# Nanobody mutants against a DUF3471 domain-containing protein

The target was a DUF3471 domain-containing protein from an Acidobacteriota bacterium.

Target sequence: MSGFHQLRDFRYRLTVDTAVISTLNGKPRVVTIPAKSTITILDGPFNGARLVEIFWEGKTLMMFTADLKAHAELVDRKKMGISD

Starting nanobody, numbered sequentially along the chain: QVQLQESGGGLVQAGGSLRLSCAASGTVSSLFIMGWYRQAPGKERELVAGILSSGDTKYADSVKSRFTISRDNAKNTVYLQMNSLKPEDTAVYYCAALKSFRDKDFYWGQGTQVTVSS

The two are predicted to dock like this:
Amino acid sequence: MSGFHQLRDFRYRLTVDTAVISTLNGKPRVVTIPAKSTITILDGPFNGARLVEIFWEGKTLMMFTADLKAHAELVDRKKMGISD
Amino acid sequence: QVQLQESGGGLVQAGGSLRLSCAASGTVSSLFIMGWYRQAPGKERELVAGILSSGDTKYADSVKSRFTISRDNAKNTVYLQMNSLKPEDTAVYYCAALKSFRDKDFYWGQGTQVTVSS
Repeated sequence: MSGFHQLRDFRYRLTVDTAVISTLNGKPRVVTIPAKSTITILDGPFNGARLVEIFWEGKTLMMFTADLKAHAELVDRKKMGISD
Repeated sequence: QVQLQESGGGLVQAGGSLRLSCAASGTVSSLFIMGWYRQAPGKERELVAGILSSGDTKYADSVKSRFTISRDNAKNTVYLQMNSLKPEDTAVYYCAALKSFRDKDFYWGQGTQVTVSS
């Protein structure tokens, strides 16, 4: 169980509109998170490091790690408040 | 429990087209995601396109507008139509499937080579 706390609660800002997966109401849908939005890592990565669970705007969503690598910048590791 | 068989790879000139197919067999009802990853020599395997059980699609930026993923539910087959191919599309293309997010295991095909000559 332990061992994921170093990724948990890290926050990233998206640099482009990014398609992620919602499973709300039991049916998967692609939803788009706008550029400049901040997301929080909740869990993962999973399945050969290809998916992570994220939190955004009160929703738990699934993101491909490829998008995290290509389209996200780390904001802080535990807390927001320090630029540069 | 799920077996994936790709076909349709080959050698093509830049600007040309190929259509990849992936037939799924086994316990294939309600696959959550089917899609395509690719791996060029010396690079990580990367997402190309995915299609959810809902029919919603997602594409990598590098292939958006040039590639189209589609699904034939009656045949449990996904297709990748690849148009306007470029040399940087050269890779082994792998079909991938995930039964549900909670299982967290992808099933993989053996891969099919696509080579785009300039």

All structures and binding effects described here were computed, and none were measured.

## 1. L52P/F106V

L52P/F106V was expected to hurt binding severely, and the starting design remained the current lead. In CDR2, L52 had rested against target I21, P28, R29 and V30, while F106 in CDR3 met target N47. The mutant could not be placed reliably on the target. Proline may have distorted CDR2, but the loss of the F106 ring could also have contributed.

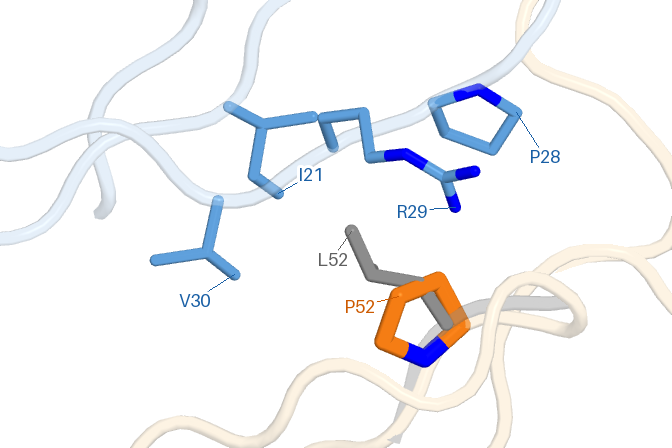
L52P on the earlier design's pose, with the old side chain gray, the new one orange, and target I21, P28, R29 and V30 blue. In every panel, a dashed line is a polar contact in that particular model; the text counts only contacts that most of the models share.

## 2. F101Y/F106Y

Adding hydroxyls to CDR3 with F101Y/F106Y was expected to hurt. F101 had lain against target F46, L51 and M62. Of these, Y101 kept only M62, and its backbone hydrogen-bonded to target N47. Y106 retained the existing N47 contact. A polar tip may have suited the hydrophobic patch poorly, although neither edit was tried alone.

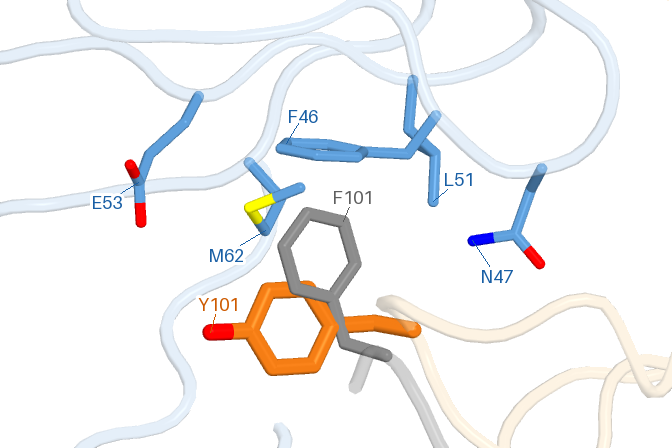
F101Y with target F46, N47, L51, E53 and M62.

## 3. M34V

M34V was expected to help, and this mutant became the current lead. Neither methionine nor valine at this CDR1 position made steady contact with the target. Elsewhere, binder D105 gained a salt bridge to target R50, and binder F101 left target F46, L51 and M62. The smaller, branched side chain may have changed how CDR3 settled, but the contacts did not clearly explain the gain.

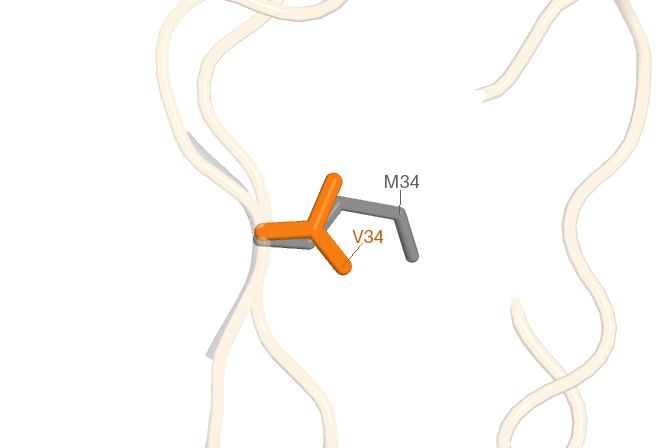
M34V, with no target residue near enough to be drawn.

## 4. D103A

D103A was expected to make little difference, so the current lead was kept. Aspartate and alanine both hydrogen-bonded to target N47 through the CDR3 backbone. Such a bond needs no particular side chain, which probably made the carboxylate dispensable.

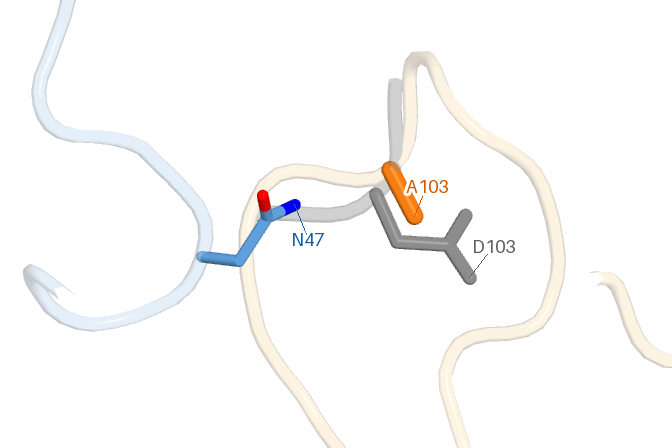
D103A beside target N47.

## 5. S53D

A large penalty came with S53D, which was expected to hurt. In CDR2, S53 had only grazed target P28, whereas D53 pressed against it. Binder K104 and F106 gained contacts with target F46 and L51, respectively. However, binder K58 lost its hydrogen bond to the target A19 backbone, and binder L98 and F101 lost hold of target N47. Fitting a larger, charged group beside P28 may have shifted the whole nanobody.

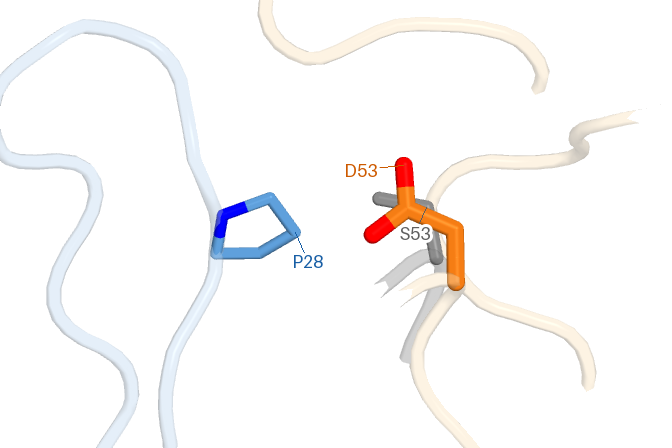
S53D beside target P28.

## 6. S53R/K104R

S53R/K104R was also expected to hurt. R53 lay against target P28 and hydrogen-bonded to the backbone of target G26. In CDR3, R104 kept the backbone-to-backbone bonds that lysine had made with target N47 and G48. These contacts did not explain the decline. Together with S53D, the result hinted that position 53 preferred a small residue, though K104R could have shared the cost.

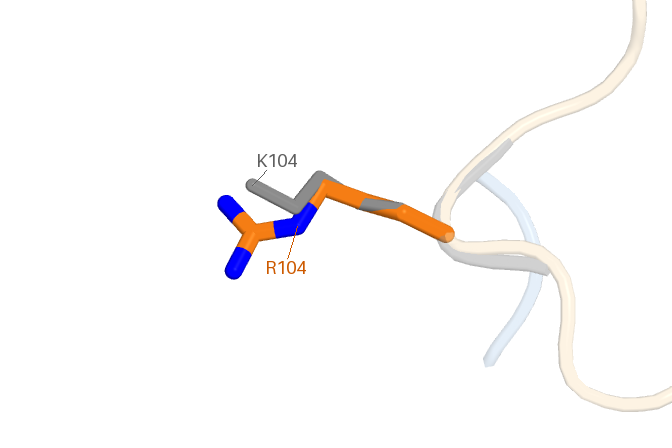
K104R, with no target residue within drawing range.

## 7. S54D/F101Q

The pair S54D/F101Q was expected to hurt badly. S54 in CDR2 had contacted target R29 and hydrogen-bonded to the target P28 backbone, and the F101 backbone had bonded to target N47. No dependable binding arrangement emerged for the mutant. Either the new charge near a backbone partner or the loss of the CDR3 ring could have been responsible.

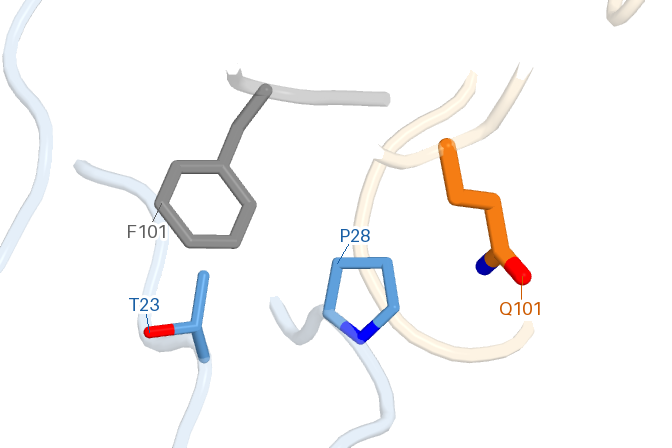
F101Q laid onto the earlier design's pose, with target T23 and P28.

## 8. F106M

On its own, F106M was expected to hurt. F106 had touched both target N47 and R50, but methionine reached only R50. The salt bridge from binder D105 to R50 disappeared, and binder F101 exchanged its backbone bond to N47 for contact with target M62. A flat ring, which can lie against amide and guanidinium groups, probably supported this end of CDR3 better than a flexible chain.

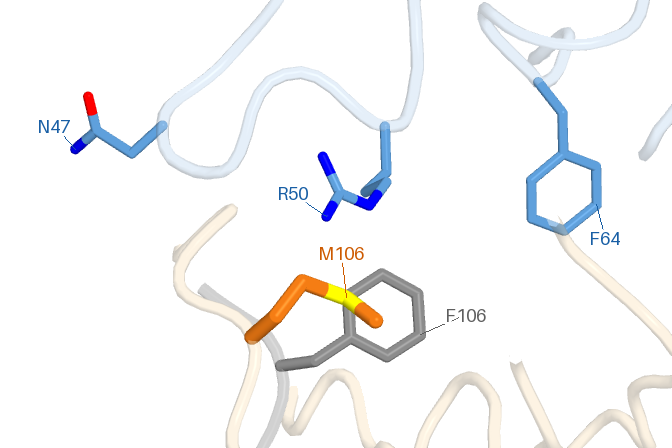
F106M with target N47, R50 and F64.

## 9. D103L

D103L was expected to hurt substantially. In place of the aspartate's backbone bond to target N47, leucine reached the hydrophobic target residues F46, L51 and M62. CDR2 loosened at the same time: L52 left target V30, S54 left target R29, and K58 lost its bond to target A19. Since alanine had been tolerated, leucine's bulk probably won local contact at the expense of the overall fit.

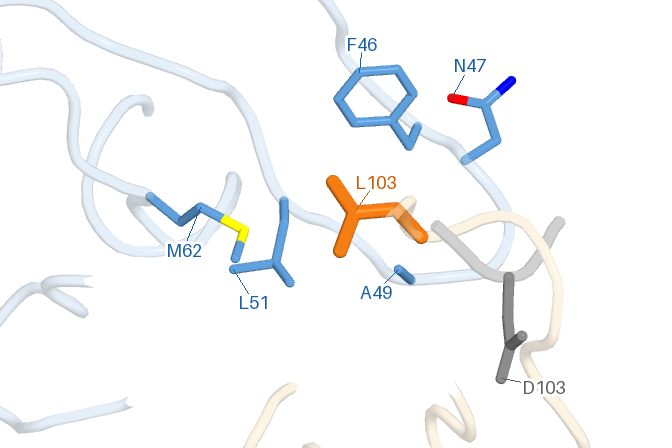
D103L with target F46, N47, A49, L51 and M62.

## 10. F106T

Shrinking the side chain with F106T was expected to hurt. Threonine hydrogen-bonded to the target N47 backbone but gave up the ring's close fit against N47 and R50. Binder D105 again lost its salt bridge, binder K104 lost its backbone bond to N47, and binder S54 left target R29. As with methionine, F101 gained contact with target M62. The similar pattern suggested that the F106 ring helped hold its neighbors in place.

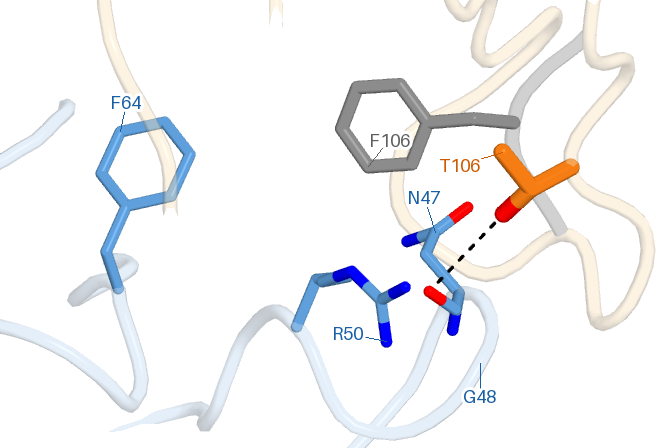
F106T with target N47, G48, R50 and F64.

## 11. D56Y/K58F

D56Y/K58F, in CDR2, was expected to hurt greatly. D56 had contacted target R29 and V30, forming a salt bridge with the former and a hydrogen bond to the latter's backbone. K58 had touched target F64, bonded to the target A19 backbone and paired with target D67. With both charges replaced by rings, the mutant had no trustworthy placement, and the individual effects could not be separated.

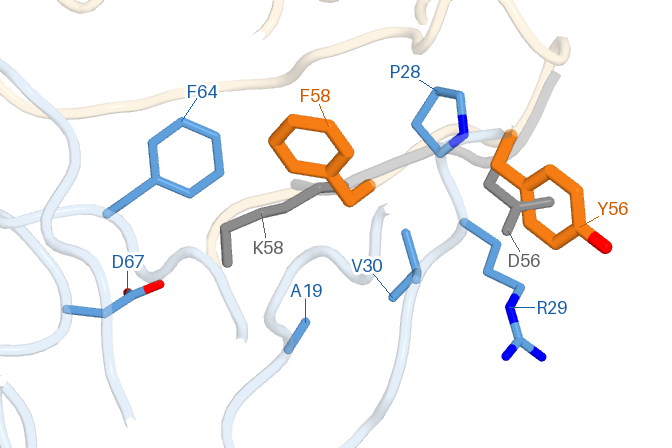
D56Y/K58F with target A19, P28, R29, V30, F64 and D67.

## 12. K58D/L98N

For K58D/L98N, the edits were expected to hurt severely. K58D reversed the charge that had paired with target D67, and L98N replaced a CDR3 leucine lying against target N47. The model could not settle on a convincing complex. Repulsion from D67 was a plausible cause, as was the loss of leucine's nonpolar surface.

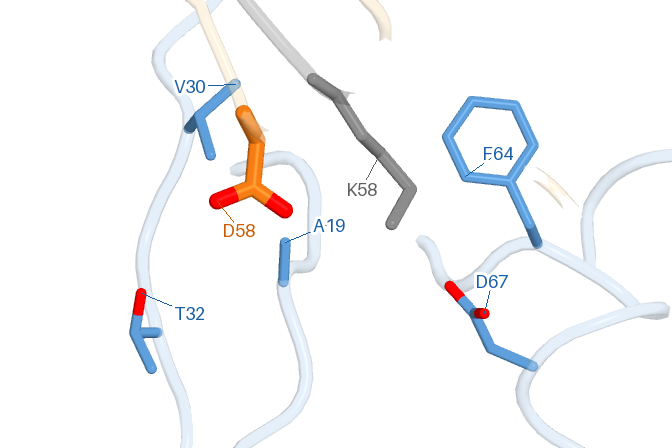
K58D with target A19, V30, T32, F64 and D67.

## 13. T57S/D105S

T57S/D105S was expected to hurt. At CDR2 position 57, both residues merely brushed target V30. D105 had contacted target G48 and formed the salt bridge with R50, whereas S105 had no steady partner. Binder K104 gained target F46, but binder K58 lost its bond to target A19, and L98 and F101 released target N47. Removal of the acid seemed the likelier cause, although it was not isolated.

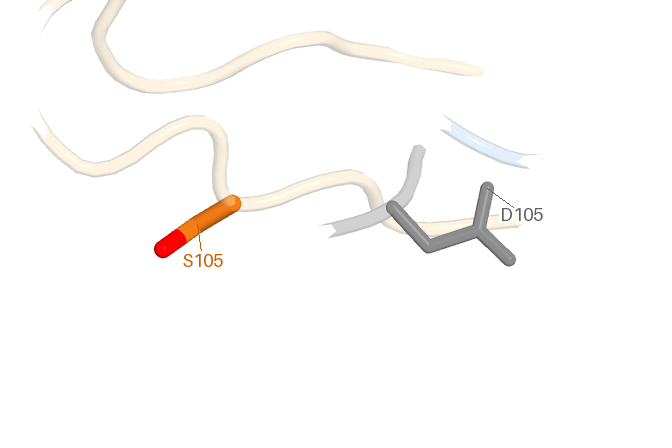
D105S, with the old binder laid onto the new pose and no target residue close enough to draw.

## 14. K58F/K104G

K58F/K104G was expected to help, and it was carried forward with M34V as the current lead. F58 gave up lysine's polar links to target A19 and D67, kept target F64 and added V30, both hydrophobic partners suited to a ring. G104 retained a backbone bond to target N47 but not to G48. Binder S100 gained a backbone bond to N47 and binder F32 reached target M62, while binder Y37 left target R50 and binder D61 lost a bond to target H71.

Better nonpolar contact, a more flexible CDR3, or both could have accounted for the gain. Because mutant 11 also carried K58F, its outcome probably reflected D56Y or that particular pairing.

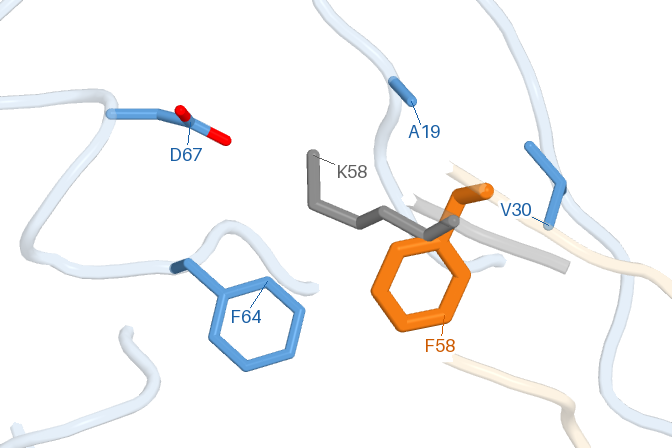
K58F with target A19, V30, F64 and D67.

## 15. D56W/S100Q

No appreciable change was expected from D56W/S100Q, and it was not adopted. W56 stayed against target R29 and V30 without aspartate's salt bridge or hydrogen bond. In CDR3, Q100 only skimmed target N47, to which the S100 backbone had bonded. Binder F32 gained target I21, and binder L52 lost target V30. The broad indole may have offset the lost polar bonds, and its acceptance argued against bulk alone explaining mutant 11.

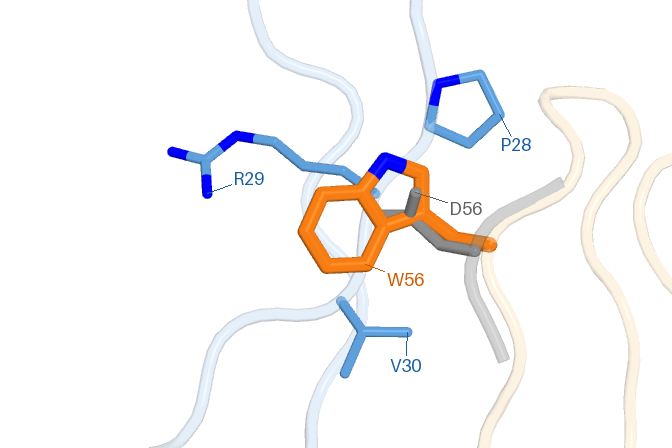
D56W with target P28, R29 and V30.

## 16. F32V/D103A

The combination F32V/D103A was expected to help and became the current lead. In CDR1, F32 had covered target T23, P28 and M62, whereas valine only just reached P28. Binder F101 left target F46 and moved onto I21, T23 and P28. A103 made a backbone bond to target N47, which D103 had scarcely touched in the preceding lead. Binder I33 and S54 lost side-by-side contact with target I21 and P28, respectively.

The smaller valine plausibly made room for the F101 ring. D103A had been neutral earlier, but in a different background, so it could still have contributed.

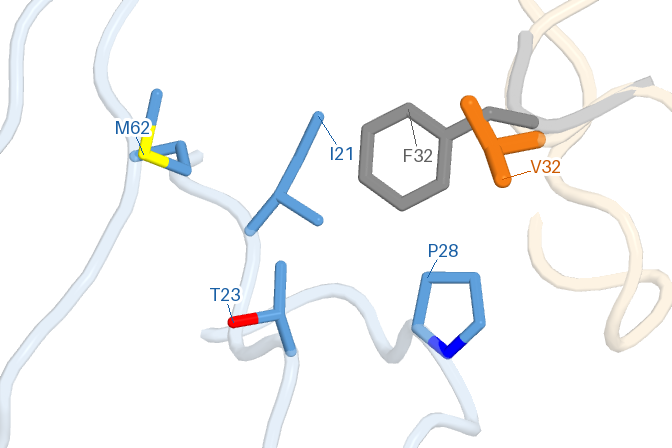
F32V with target I21, T23, P28 and M62.

## 17. S54D/D105N

S54D/D105N was expected to hurt. S54 had sat against target K27 and R29 and bonded to the P28 backbone. Despite those basic neighbors, D54 made only glancing contact with K27 and P28, and binder D56 lost its salt bridge to R29. N105 kept the hydrogen bond to the target G48 backbone but, being neutral, could not form the salt bridge with R50. Binder R45 also came near that like-charged arginine, and binder R102 left target M62. Either edit could have been costly, and new contacts from binder I33 to target I21 and F64 evidently did not compensate.

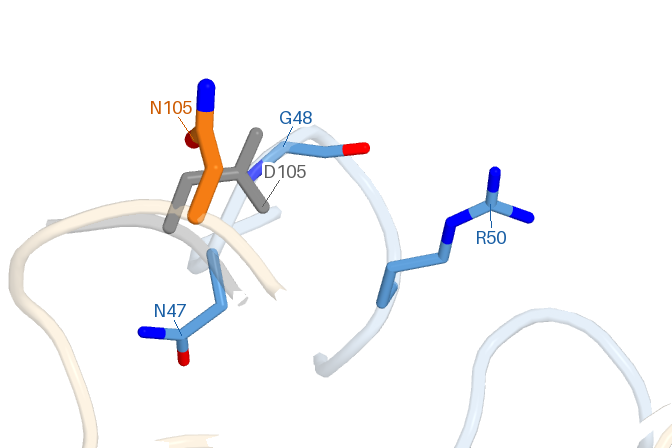
D105N with target N47, G48 and R50.

## 18. F101T/R102F

F101T/R102F, in CDR3, was expected to hurt heavily. F101 had nestled among target I21, T23, P28 and L51. R102 had lain along target F46 and M62, bonded to N47 through its backbone and formed a salt bridge with E53. The mutant yielded no credible complex. Threonine was probably too small to replace the ring, and phenylalanine could not pair with E53, but the two effects were not separated.

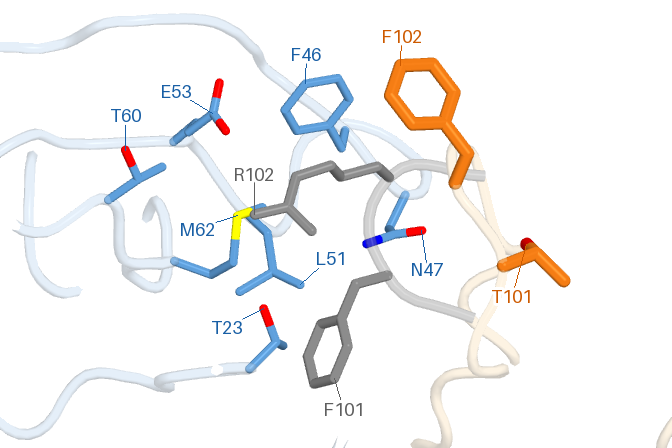
F101T/R102F with target T23, F46, N47, L51, E53, T60 and M62.

## What the predictions favored

The best design overall was mutant 16, carrying F32V/M34V/K58F/D103A/K104G. Its interface was modelled with confidence, and it was predicted to bind far better than the starting design.

Final sequence: QVQLQESGGGLVQAGGSLRLSCAASGTVSSLVIVGWYRQAPGKERELVAGILSSGDTFYADSVKSRFTISRDNAKNTVYLQMNSLKPEDTAVYYCAALKSFRAGDFYWGQGTQVTVSS

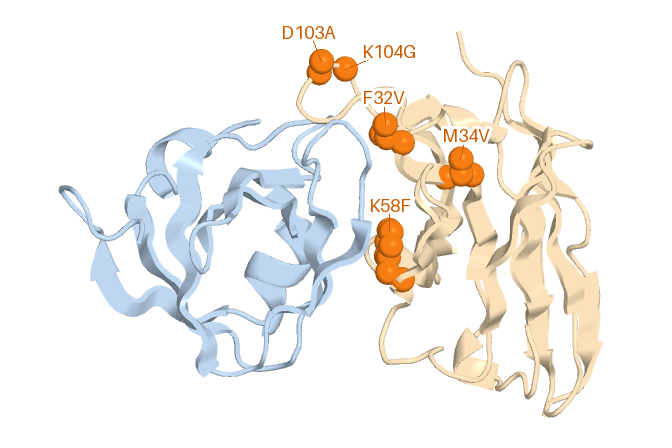
The final complex, with the target pale blue, the binder pale orange and side chains that differ from the start as orange spheres.

The predictions favored a binder that covered the target's hydrophobic surface with both CDR2 and CDR3. This meant leucine at binder position 52 against target I21 and P28–V30, and phenylalanines at 58 against V30 and F64 and at 101 against I21, T23, P28 and L51. Small serines at 53 and 54 suited the region around target P28. In CDR1, valine was favored at 34 and, alongside A103, at 32, probably for indirect reasons.

Target N47 was held largely by the CDR3 backbone, with small residues at 103 and 104. Phenylalanine at 106 spanned target N47 and R50, supported by binder L98 and W108. The favored charges were an acid at 105 facing target R50 and arginine at 102 facing target E53. D56 paired with target R29, though it appeared replaceable.

The predictions argued most directly against aspartate at 53, leucine at 103, and methionine or threonine at 106. Evidence from paired edits also discouraged proline at 52, acids at 54 or 58, polar replacements at 101, and removal of the charge at 102 or 105. New local contacts were generally not favored when they came at the cost of the established fit of either loop.